Engineer: A glutamine sits in a short loop between a helix and a strand of our target, a small, acid-soluble spore protein from Bacillota. How does our nanobody meet it?

The target sequence is MPKNAKSPSGKGKQKKPKELTPLDRLKLEIAKELGLAEKIASAGWAELTAAESGRLGGVLNRRLKELQLAIGPKGTLIPTAKS

The starting nanobody is QVQLVESGGGLVQAGDSLRLSCAASGRASSNDNTGWFRQALGKEREFVAVINYSGTLIYYTDSVKGRFTISRDNAKNTVYLQMNSLKPEDTAVYYCARWRLPVSSPGGKRTGRTYWGQGTQVTVSS

Structure prediction before any mutation:
């Protein structure tokens, strides 16, 4: 049941990214590990507290370091070493 | 210095399997990561999977989880990507890459180098 979507197909959710970037998917995976997935799904990323956002960011940074991956163009994941 | 050669690509139908190999020549390092990346026509090269030297750390991009398996045989200096249940959207040139953990030196400078293979084409028809 749409959230009071009175507007035509032009409601404000139309300009979302077409697909989640690889970085977005990694963030969601971490959110699930931290027990935040339901909150994000129902209330959105903006409803995370500063503490929740900080925990997610910290785990993300640690995970990228462990995998030796960096964030590249358009939210891609690339090797951290130069080529 | 390391040279990487991918093999195992080809033309298959949706639902088929392929196994890619990434054979490395040159000195192996216990802190090297090996990963697979792919690039479809007109798109950015995207991460697919990574495995560390010991095989204890493995990560897959979400779209291939449950279908692809990365593994390594250190005696053969080779990393594999077993691709099951292939879909047309898996069509791409697949590249292997090897890189080592960036380390900070006393001057704060990070060092490391990424080696790439030439790529192997995987084409999945519906």

Analyst: Numbering sequentially along each chain, that is target Gln68, met by the binder's Asn33, Trp99 and Leu101. The site also includes two helices and the target's tail. All structures and binding effects here are computed predictions, not laboratory measurements.

Engineer: Would threonine in place of the binder's Val50 bind better or worse?

Analyst: Far worse, by prediction. This CDR2 valine only grazes target Leu67, and the candidate has no reliable pose. A polar hydroxyl may suit this greasy spot poorly.

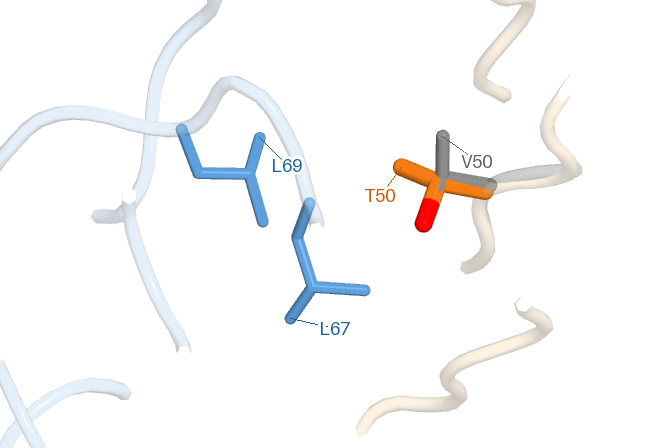
Threonine (orange) in place of Val50 (gray), overlaid on the earlier pose, with target Leu67 and Leu69 (blue). Here and below, any dashes link polar atoms that lie close in one sampled model; the description keeps to bonds found in a majority of the models.

Engineer: True or false: arginine in place of Asn31 would outperform the working design.

Analyst: False, they are predicted to roughly tie. Either CDR1 residue merely brushes target Gln68, so the charge apparently finds no partner. Asn31 stays.

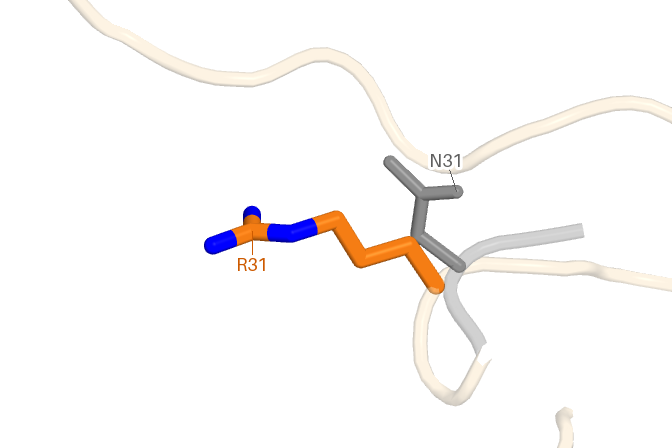
Arginine in place of Asn31, with no target residue near enough to draw.

Engineer: Is the binder improved by proline in place of Gly112?

Analyst: It appears not; predicted binding worsens. This CDR3 glycine skims target Ala81 and Lys82. Proline packs against Ala81, but binder Thr114 loses backbone hydrogen bonds to both, perhaps because the rigid ring reshapes the loop.

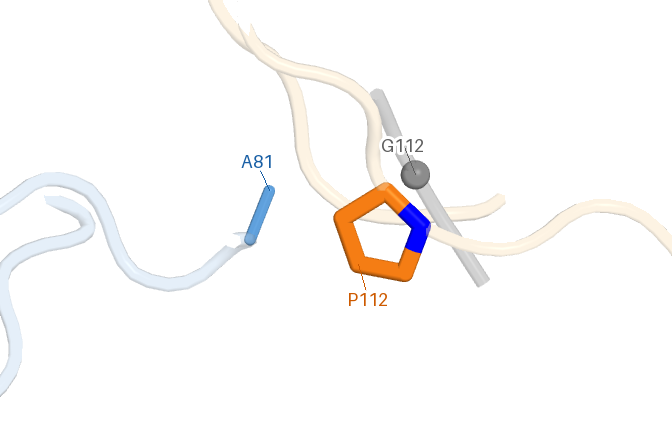
Proline in place of Gly112, with target Ala81.

Engineer: Would switching to glutamate in place of Arg113 improve our hit?

Analyst: No, a large predicted setback. The CDR3 arginine hardly reaches target Ala81 and Lys82, yet reversing its charge leaves no dependable pose. Its contacts don't explain that.

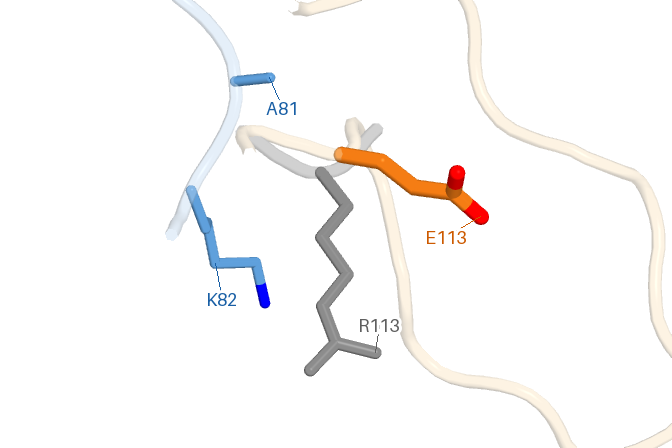
Glutamate in place of Arg113, overlaid on the earlier pose, with target Ala81 and Lys82.

Engineer: Would glutamine in place of Trp99 bind better or worse?

Analyst: Far worse in the model, with no convincing pose. This CDR3 tryptophan hydrogen-bonds to the backbone of target Gln68 and lies against Gln68, Leu69 and Pro79. Glutamine can donate a hydrogen bond, but probably cannot replace that broad surface.

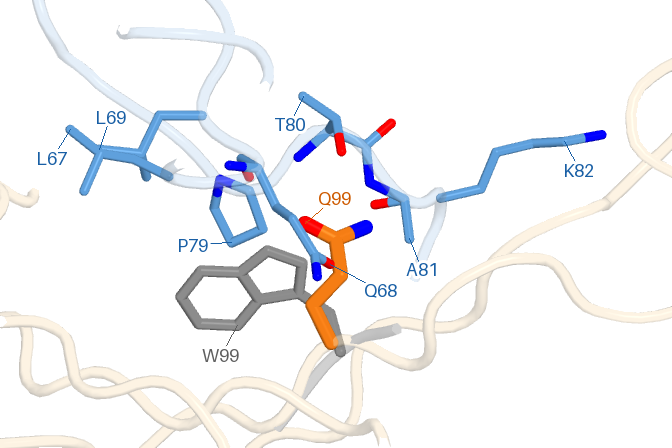
Glutamine in place of Trp99, overlaid on the earlier pose, with target residues including Gln68, Leu69 and Pro79.

Engineer: True or false: tryptophan in place of Tyr59 would beat the working design.

Analyst: False, it is expected to underperform. The CDR2 tyrosine rests against target Leu26, Glu29 and Leu67 and hydrogen-bonds to Glu29. Tryptophan, bulkier and lacking the hydroxyl, may not fit; its pose is uncertain.

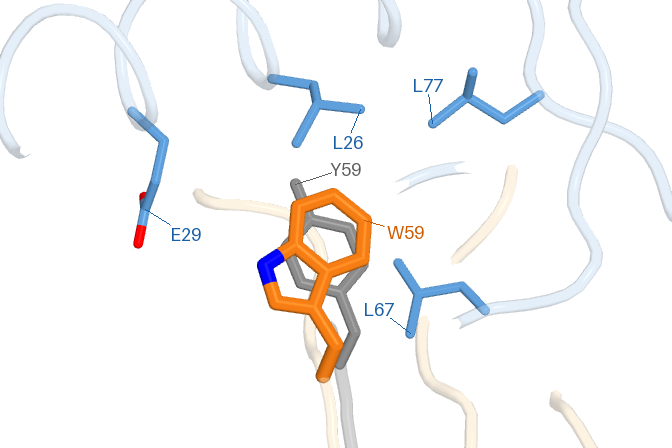
Tryptophan in place of Tyr59, with target Leu26, Glu29 and Leu67.

Engineer: Does serine in place of Arg113 improve the binder?

Analyst: It appears not; computed binding worsens and the pose is unresolved. Since a neutral residue also hurts, arginine may contribute something beyond its faint target contacts, perhaps support for CDR3.

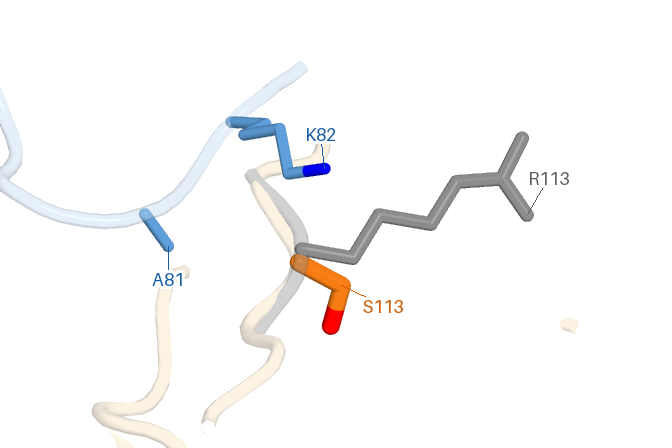
Serine in place of Arg113, overlaid on the earlier pose, with target Ala81 and Lys82.

Engineer: Would moving to isoleucine in place of Leu57 improve our hit?

Analyst: Yes, a predicted improvement, and it becomes the working design. Leucine, in CDR2, contacts target Glu66 and Leu67; isoleucine keeps only Glu66. Binder Trp99 gains target Ala81, while Thr114 loses Ser83. Earlier branching may seat the binder differently, though the contacts give no clear reason.

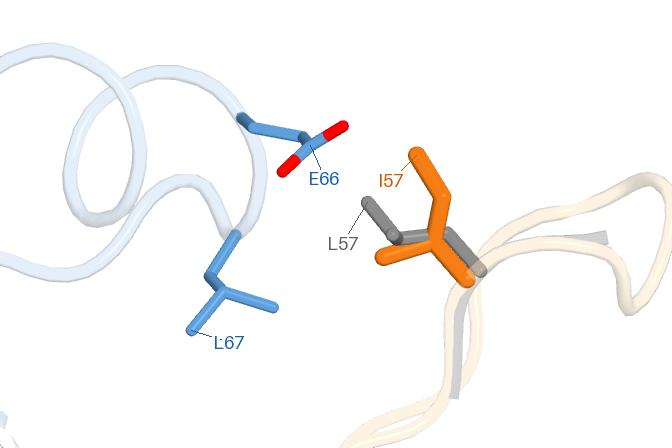
Isoleucine in place of Leu57, with target Glu66 and Leu67.

Engineer: Would asparagine in place of Gly112 bind better or worse?

Analyst: Much worse, the model says. Glycine's light touch on target Ala81 and Lys82 gives way to no trustworthy pose, leaving the cause unclear.

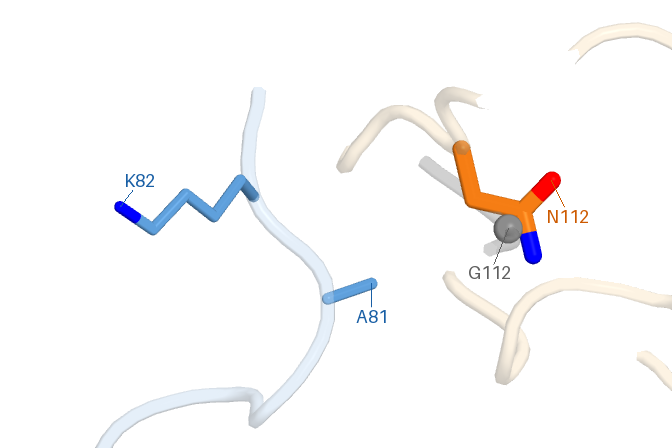
Asparagine in place of Gly112, with target Ala81 and Lys82.

Engineer: True or false: lysine in place of Leu101 would outperform the working design.

Analyst: True, by prediction, and the mutation is carried forward. Both CDR3 residues pack against target Gln68, and binder Asp62 loses packing with target Arg25. Lysine's long stem and charged tip may suit a polar neighbour, but no new contact explains the gain.

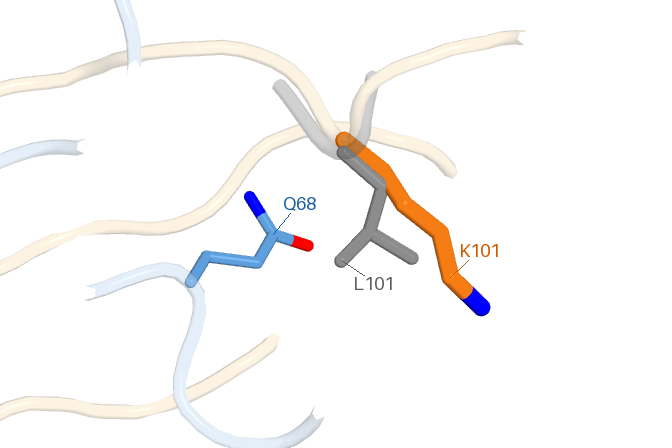
Lysine in place of Leu101, with target Gln68.

Engineer: Is the binder improved by tyrosine in place of Ile57?

Analyst: It appears not; predicted binding falls sharply. Isoleucine sits against target Glu66, whereas tyrosine yields no settled pose. The ring may be too large for this helix end.

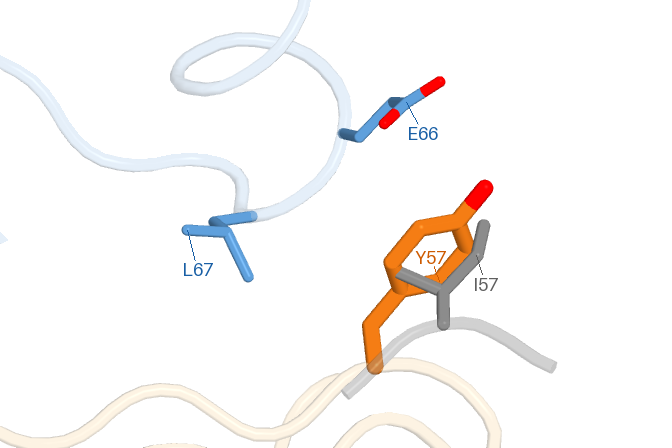
Tyrosine in place of Ile57, overlaid on the earlier pose, with target Glu66 and Leu67.

Engineer: Would adopting threonine in place of Gly112 improve our hit?

Analyst: No, the prediction is a lateral change, so glycine stays. Threonine packs and forms a backbone hydrogen bond with target Ala81, and binder Pro102 reaches target Lys82 and Ser83. But Trp99 loses Ala81, and Thr114 loses the same bonds as with proline. Here the gains seem to offset the losses.

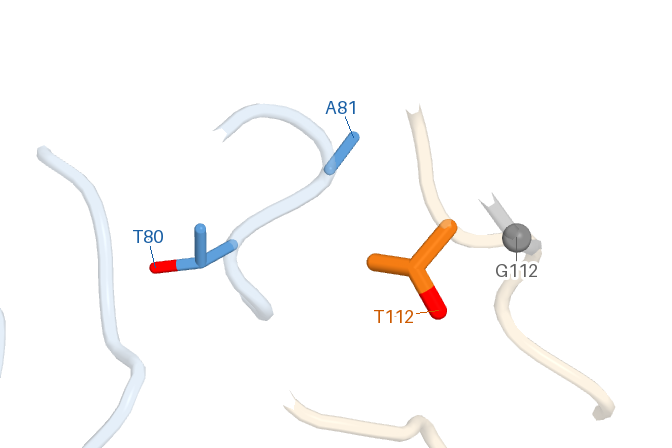
Threonine in place of Gly112, with target Thr80 and Ala81.

Engineer: Would glutamate in place of Gly112 bind better or worse?

Analyst: Worse, as modelled. Like glycine, it only skirts target Ala81 and Lys82, forming no salt bridge with the lysine. The contacts leave the drop unexplained.

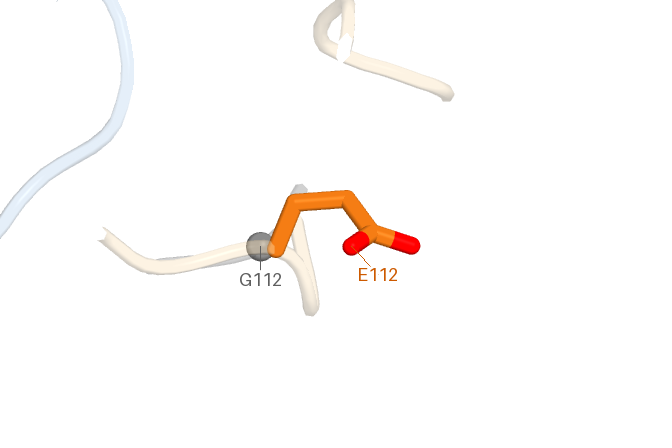
Glutamate in place of Gly112, with no target residue near enough to draw.

Engineer: True or false: leucine in place of Tyr59 would beat the working design.

Analyst: False, it is predicted to fall far behind. Leucine keeps target Leu26 but loses Leu67 and Glu29, hydrogen bond included. Other contacts shift, with binder Phe47 trading target Leu69 for Pro22. Hydrophobicity alone seems insufficient.

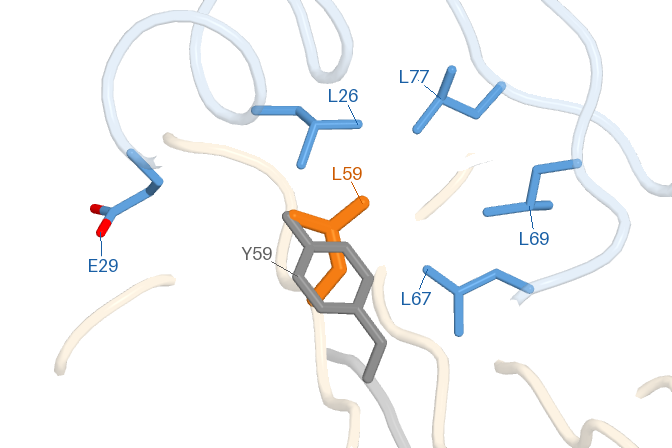
Leucine in place of Tyr59, with target Leu26, Glu29 and Leu67.

Engineer: Does alanine in place of Asn33 improve the binder?

Analyst: It appears so in the prediction, and this becomes the working design. The CDR1 position loses its hydrogen bond to target Leu67's backbone but still contacts Gln68. Binder Asn31 gains a backbone hydrogen bond to Gln68, Ile57 reaches Leu67, and Asp62 again packs against Arg25. A smaller side chain may let its neighbours settle closer.

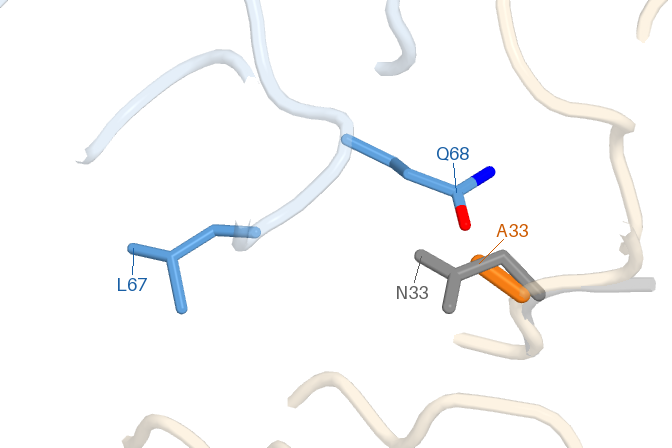
Alanine in place of Asn33, with target Leu67 and Gln68.

Engineer: Would changing to aspartate in place of Tyr59 improve our hit?

Analyst: No, a large computed setback, with no credible pose. Aspartate removes the ring from target Leu26 and Leu67 and probably puts a negative charge near Glu29, tyrosine's hydrogen-bond partner.

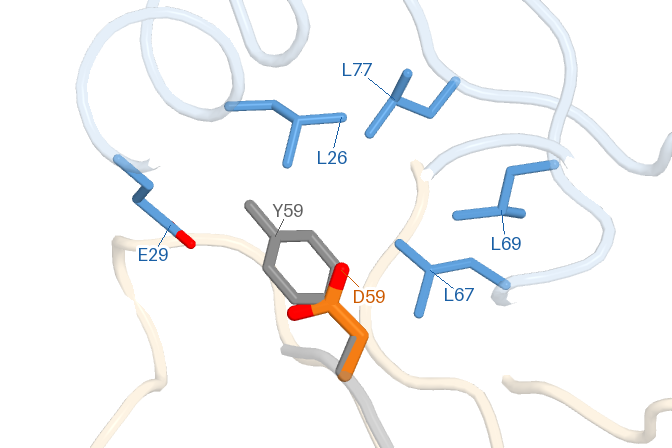
Aspartate in place of Tyr59, overlaid on the earlier pose, with target Leu26, Glu29 and Leu67.

Engineer: Which design comes out best?

Analyst: The one combining Ala33, Ile57 and Lys101, predicted to bind far better than the start, with a confidently modelled interface.

Its sequence is QVQLVESGGGLVQAGDSLRLSCAASGRASSNDATGWFRQALGKEREFVAVINYSGTIIYYTDSVKGRFTISRDNAKNTVYLQMNSLKPEDTAVYYCARWRKPVSSPGGKRTGRTYWGQGTQVTVSS

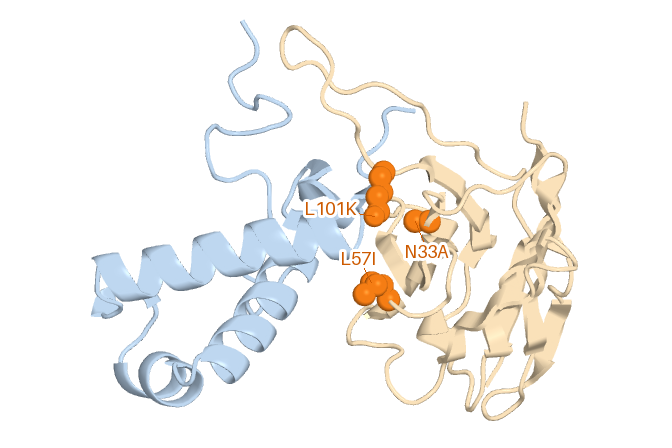
The final complex, target pale blue and binder pale orange, with the changed side chains as orange spheres.

Engineer: What does this target want from a binder?

Analyst: The predictions favor two aromatic anchors: Tyr59, covering target Leu26 and Leu67 while hydrogen-bonding to Glu29, and Trp99, spanning target Gln68 and Pro79. Around Gln68 they prefer a small residue at binder position 33 and lysine at 101; beside Glu66, isoleucine at 57.

Other contacts were never varied. The binder's Phe37, Phe47 and Trp116 cover the target's hydrophobic strands, Asp62 and Lys65 form salt bridges with target Arg25 and Glu29, and Thr114 bonds to the tail's backbone.

The predictions argue against replacing either anchor, a bulky ring at 57, threonine at 50, or losing Arg113. At 112 they favor keeping glycine, which only threonine matches among the mutations tried.